Working through mutations in a nanobody against an HPr domain-containing protein from Robinsoniella

Target, HPr domain-containing protein (possibly one domain of a longer chain): MVNYTIKLKSFEDIYEFVKKCNQLDCDADLICGRATVDAKSLLGVFSLDINRSLKLAINTNNPFLAERIMEPYIAA
Binder, the starting nanobody (VHH): EVQLVESGGGVVQPGGSLRLSCVASRIGYRLDLTAWYRQTPGNQRDWLATIVVNGNTYYADSVKGRFTVSRDNAKNTVYLQMNSLRPEDTALYYCRDLLYDYWGQGTLVTVSS

HPr proteins are best known as phosphate carriers in bacterial sugar uptake. The site here is a mostly greasy patch on the target. F11, I14 and Y15 come from one helical stretch, L42, L43, F46 and S47 from another, and S10, L48 and I50 from loops. Both the structures and the changes in binding discussed below are computed; nobody has measured them. Residues are numbered sequentially along each chain, so the binder numbers are not Kabat or IMGT.

In the starting nanobody, L33 in CDR1 sits against the target's L42, L43 and F46, with D32 beside it on L43. In CDR2, V52 covers F46 and S47, Y58 reaches I14, F46 and I50, and the side chains of N54, N56 and Y58 hydrogen-bond to the target's backbone between F46 and L48. Framework W47 and CDR3 L98 both rest on F11. Each variant below is compared with the working design at that point.

The first variant is T50Q, in CDR2. It is predicted to destabilize the complex strongly, so T50 stays. T50 makes only slight contact with the target's F11 and F46, and the model gives no reliable placement for Q50. A likely reason is that glutamine brings a longer, polar side chain to two aromatic residues.

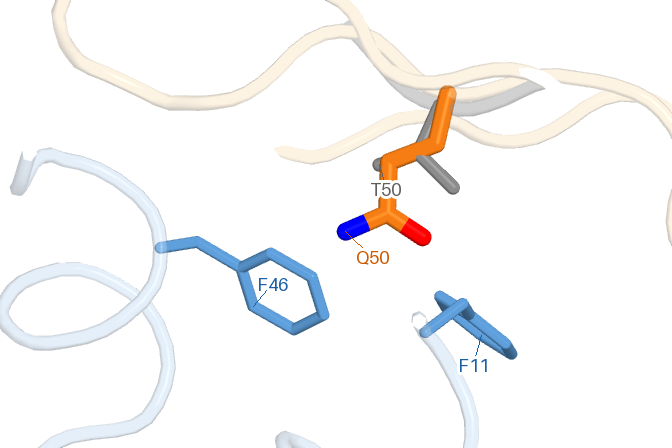
T50Q in close-up, old side chain gray and new one orange, laid onto the earlier design's pose, with the target's F11 and F46 in blue. The close-ups each come from a single predicted structure, whose polar contacts are dashed; some don't hold up in repeat predictions, and the text doesn't count them.

Next come two mutations together, N56R in CDR2 and L98I in CDR3. The pair is predicted to leave stability about where it was, and the working design is kept. N56 hydrogen-bonds to the backbone of F46, S47 and L48. R56 keeps the bonds to S47 and L48, loses the one to F46, and gains a salt bridge with the target's D49. I98 still contacts F11 and adds Y15. The gains and losses may simply offset each other, as the two mutations can't be separated.

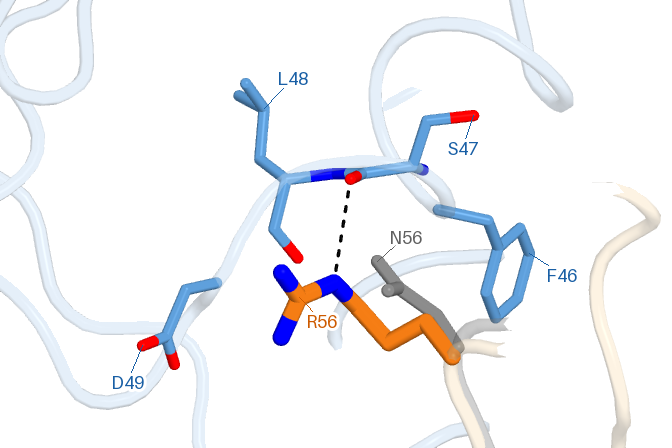
N56R in close-up, with the target's F46, S47, L48 and D49.

L33F, in CDR1, is predicted to be strongly destabilizing, and L33 is retained. The leucine lies against L42, L43 and F46 of the target, while F33 has no dependable modelled position. Both side chains are hydrophobic, so greasiness isn't the issue; the bulkier aromatic ring may not fit.

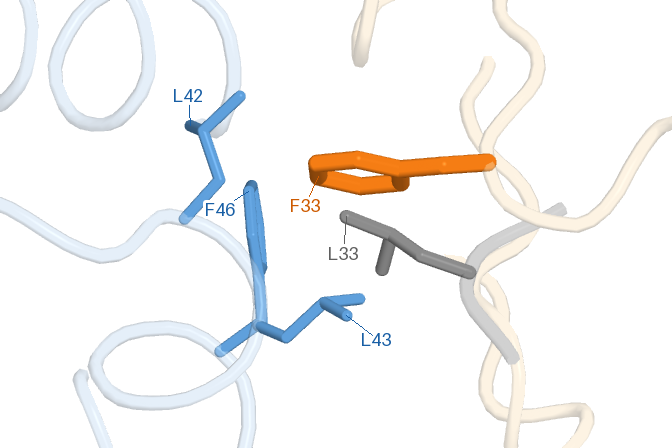
L33F in close-up, with the target's L42, L43 and F46.

In the variant N54D, in CDR2, the complex is again predicted to be much less stable, and the mutation is not kept. N54 contacts S47 and hydrogen-bonds to its backbone through its side chain. For D54 the model offers no pose worth reading. The two side chains are nearly the same size, so the added negative charge is the likelier problem.

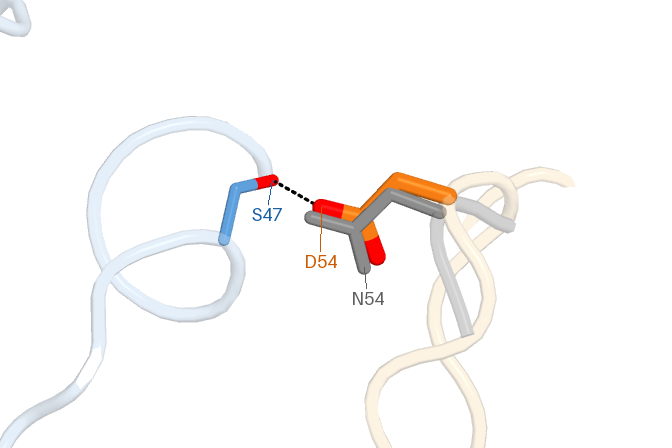
N54D in close-up, with the target's S47.

L99P changes CDR3, and it is predicted to stabilize the complex, so P99 is carried forward. The contacts don't explain why. L99 only grazes the target's L42 and L43, P99 only grazes L42, and Y58 even loses its hydrogen bond to the backbone of L48.

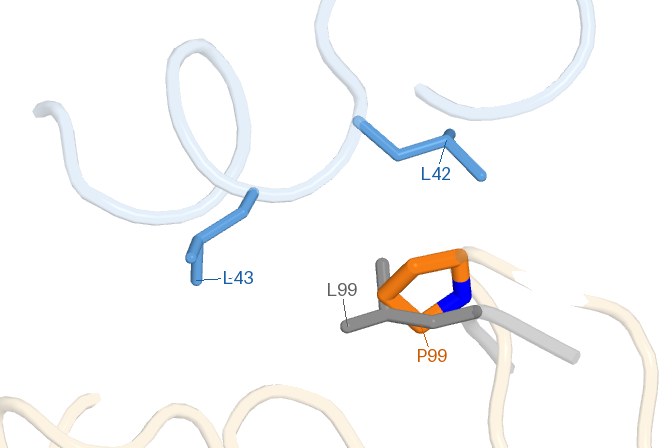
L99P in close-up, with the target's L42 and L43.

Back at CDR1, L33I is predicted to destabilize the complex by a large margin, and L33 stays in the working design. Leucine and isoleucine are equally greasy and the same size, but they branch differently. Since I33 gets no trustworthy pose against L42, L43 and F46, the shape of the side chain may matter here as well as its hydrophobicity.

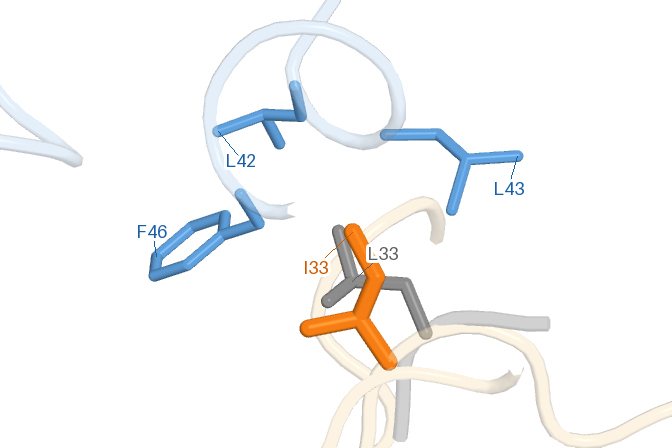
L33I in close-up, with the target's L42, L43 and F46.

The variant T50L returns to the CDR2 position tried first. This one is predicted to be stabilizing, and L50 joins the working design. T50 now rests on F11, and L50 covers both F11 and F46, while L98 picks up contact with Y15. A larger, fully hydrophobic side chain plausibly suits this aromatic pair better than a small polar one.

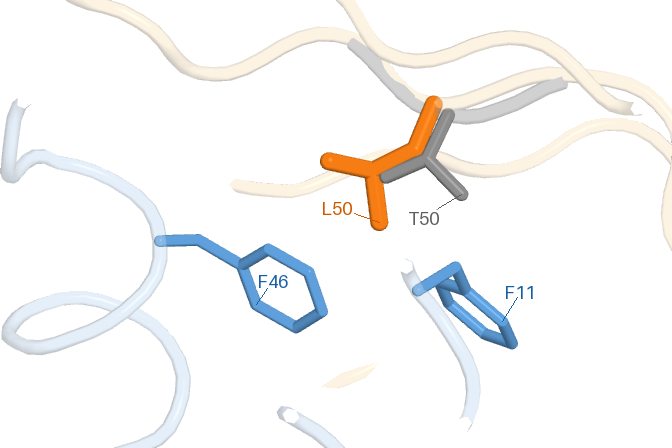
T50L in close-up, with the target's F11 and F46.

L50Y then tests an aromatic side chain at the same place. Its predicted effect is strongly destabilizing, and L50 is kept. Y50 still touches F11 and F46, so the damage shows up next door: N54 loses its packing on S47, and N56 loses its hydrogen bonds to the backbone of F46 and L48. Tyrosine's extra bulk may be what disturbs these neighbours.

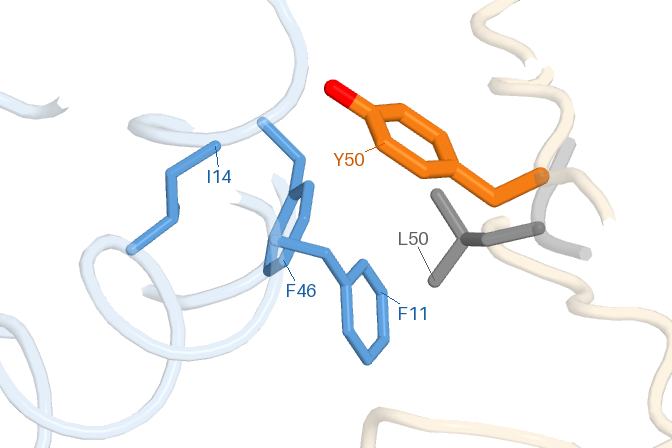
L50Y in close-up, with the target's F11, I14 and F46.

Two mutations arrive together in the next variant, Y58M in CDR2 and Y100G in CDR3. The combination is predicted to stabilize the complex, and both are carried forward. Y58 sits on I14, F46 and I50 and hydrogen-bonds to the backbone of F46. M58 gives up that bond but keeps those three contacts and adds S10 and F11. Residue 100 has no lasting contact with the target before or after. The wider hydrophobic contact of methionine may help, but nothing here isolates it from Y100G.

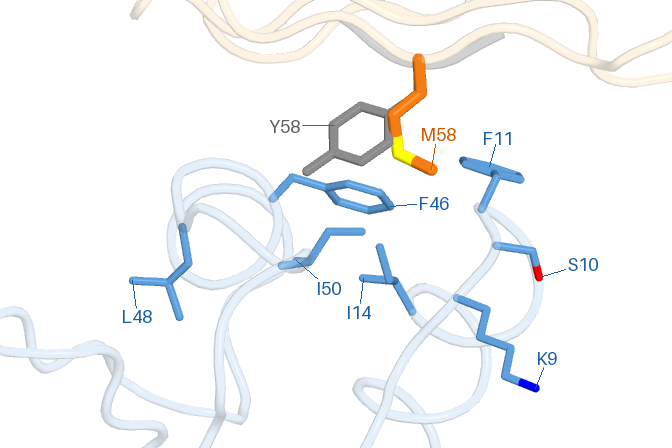
Y58M in close-up, with the target's K9, S10, F11, I14, F46, L48 and I50.

D32I, in CDR1, is predicted to be destabilizing, and D32 remains. One might expect isoleucine to do well beside the target's L43, yet D32 packs against that leucine and I32 hardly meets it. The weaker contact agrees with the outcome, though it doesn't say why the greasier residue sits less snugly.

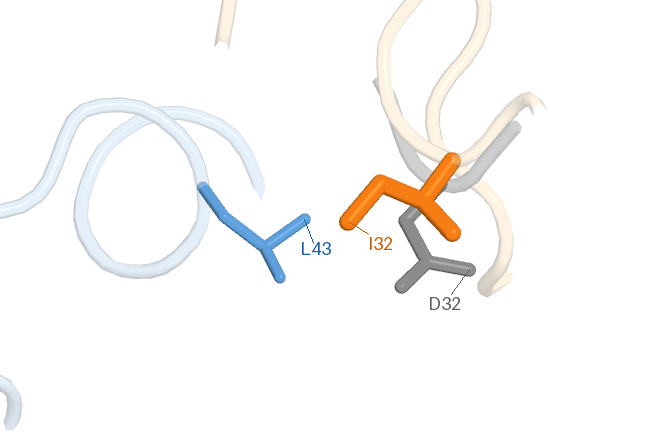
D32I in close-up, with the target's L43.

N56W in CDR2 is paired with R96Y in CDR3. Together they are predicted to destabilize the complex, and neither is kept. N56 hydrogen-bonds to the backbone of F46, S47 and L48; W56 swaps all three bonds for packing on S47, L48 and D49. R96 hydrogen-bonds to the target's Y15 in the working design, and Y96 does so too. L98 even gains contact with Y15 and F46. The lost backbone bonds are the likeliest cost, although the mutations were not tested apart.

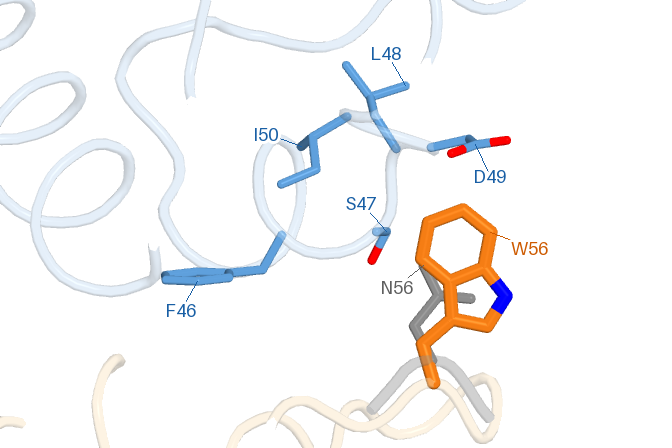
N56W in close-up, with the target's F46, S47, L48, D49 and I50.

Another pair follows, L33T in CDR1 with R96N in CDR3. A large destabilization is predicted, and the working design stands. L33 holds L42, L43 and F46, and R96 bonds to Y15; the model places neither replacement with confidence. Threonine is smaller and more polar than leucine, which suits a greasy pocket poorly, but the share due to R96N is unknown.

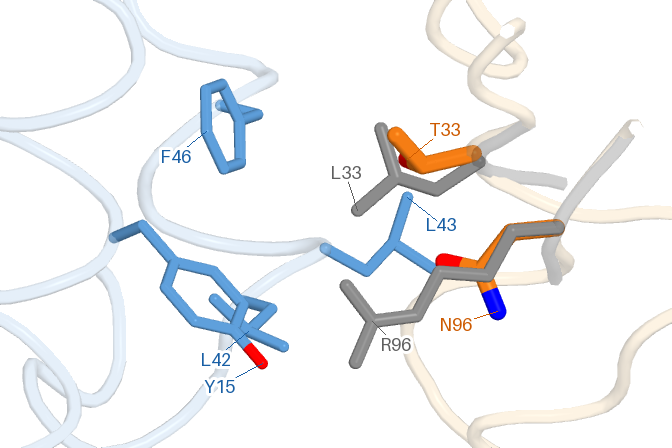
L33T and R96N in close-up, laid onto the earlier design's pose, with the target's Y15, L42, L43 and F46.

With N54Y, in CDR2, the complex is predicted to be less stable, and N54 is retained. N54 hydrogen-bonds to the backbone of S47. Y54 packs over L43 and S47 instead, without that bond, and N56 loses its own bond to the backbone of F46. The added aromatic surface apparently doesn't repay the lost polar contacts.

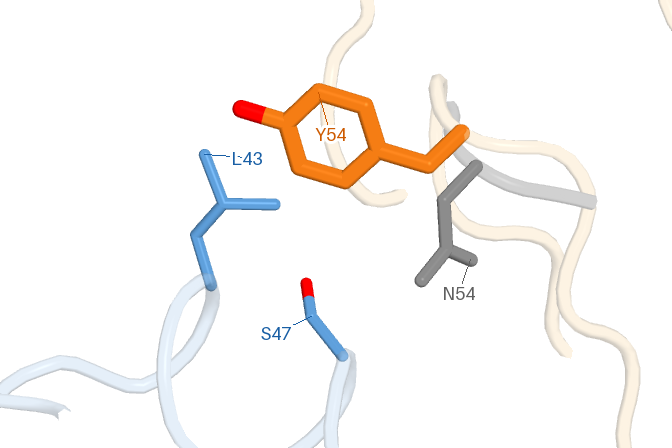
N54Y in close-up, with the target's L43 and S47.

L50G removes the side chain at position 50 of CDR2. The prediction is strong destabilization, so L50 stays. Its contacts with F11 and F46 vanish, and the N56 bond to the backbone of F46 goes too. A35 moves onto F11 and L98 onto F46, but this evidently doesn't fill in for the missing hydrophobic bulk.

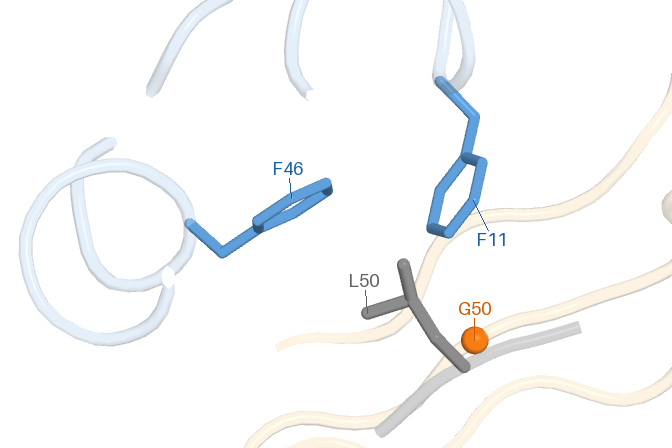
L50G in close-up, with the target's F11 and F46.

V52D, also in CDR2, is likewise predicted to be heavily destabilizing, and V52 is kept. The valine lies over F46 and S47, whereas D52 has no pose that can be relied on. Putting a negative charge where a small greasy side chain meets an aromatic ring is a plausible cause.

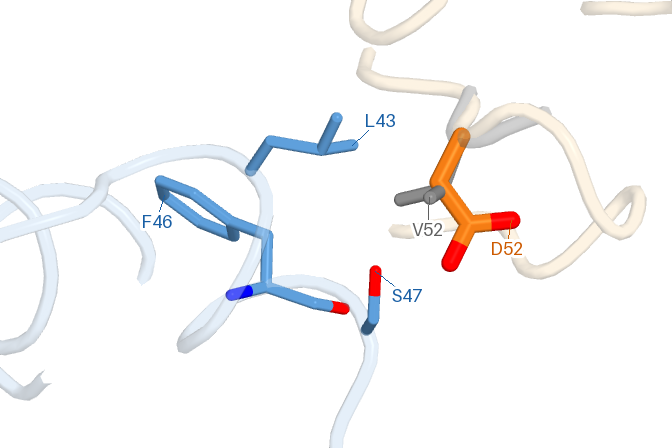
V52D in close-up, laid onto the earlier design's pose, with the target's L43, F46 and S47.

M58F in CDR2 comes with R96M in CDR3, and the pair is predicted to destabilize the complex; both are dropped. F58 keeps I14, F46 and I50 but loses the S10 and F11 contacts that M58 makes. M96 no longer holds Y15. New packing by N54 on S47 and by L98 on L42 doesn't make up the difference. Either loss could be responsible.

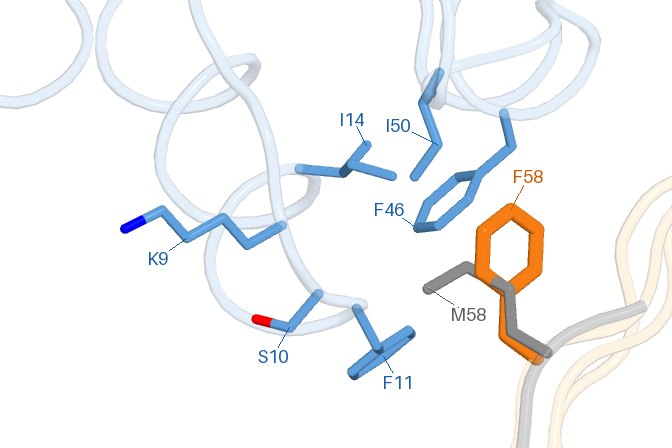
M58F in close-up, with the target's K9, S10, F11, I14, F46 and I50.

The last variant repeats N54D, now in the improved background. It is again predicted to be destabilizing, though less severely than before, and N54 stays. This time there is a pose to read: D54 only brushes S47 and lacks the hydrogen bond to its backbone, V52 lets go of S47, and N56 loses its bond there as well. As before, the negative charge is the obvious difference from asparagine.

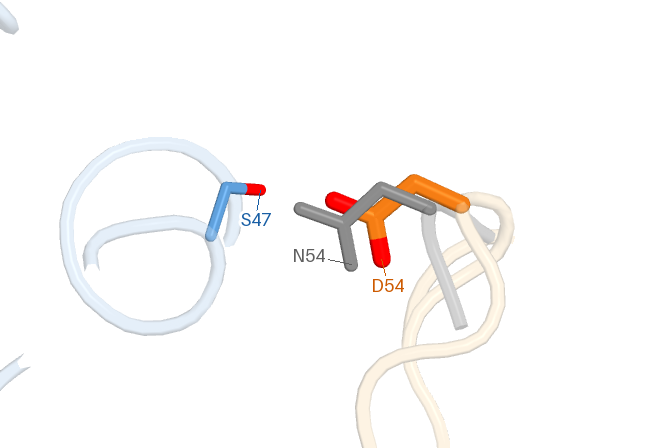
N54D in close-up, with the target's S47.

The overall best is therefore the working design after Y58M and Y100G, which carries T50L, Y58M, L99P and Y100G. It is predicted to bind far more strongly than the starting nanobody, and its modelled interface is a confident one.

Final design: EVQLVESGGGVVQPGGSLRLSCVASRIGYRLDLTAWYRQTPGNQRDWLALIVVNGNTMYADSVKGRFTVSRDNAKNTVYLQMNSLRPEDTALYYCRDLPGDYWGQGTLVTVSS

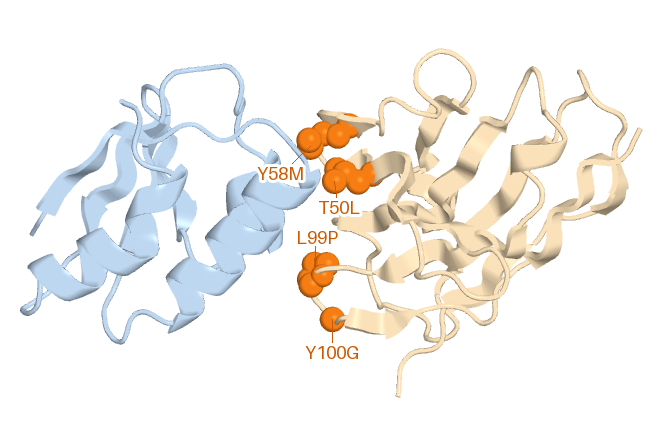
The whole final complex, target pale blue and binder pale orange, with the side chains that differ from the start as orange spheres.

What do the predictions favor against this target? Mostly a greasy CDR1 and CDR2 surface with a few well-placed amides. Position 33 wants leucine against L42, L43 and F46: phenylalanine and isoleucine both fail badly, as does threonine, though that came with R96N. Position 50 wants a mid-sized hydrophobic side chain over F11 and F46. Leucine does better than threonine, while glutamine, tyrosine and glycine are all poor. V52 should stay hydrophobic, or at least not become aspartate.

At position 54, keep the asparagine that bonds to the backbone of S47; neither a charge nor a large ring replaces it. N56 looks valuable for its backbone bonds. Arginine there is tolerated alongside L98I, and tryptophan does worse alongside R96Y. Methionine at 58 spans S10, F11, I14, F46 and I50 and appears to suit the site, but it was only ever tested with a second mutation. The same caution applies to R96 and its bond to Y15. D32 is better left alone than made greasy, and P99 helps for reasons the contacts don't show. In short, avoid acidic residues at 52 and 54, avoid oversized or missing side chains at 50, and don't trade the backbone hydrogen bonds to F46, S47 and L48 for extra aromatic packing without a clear gain elsewhere.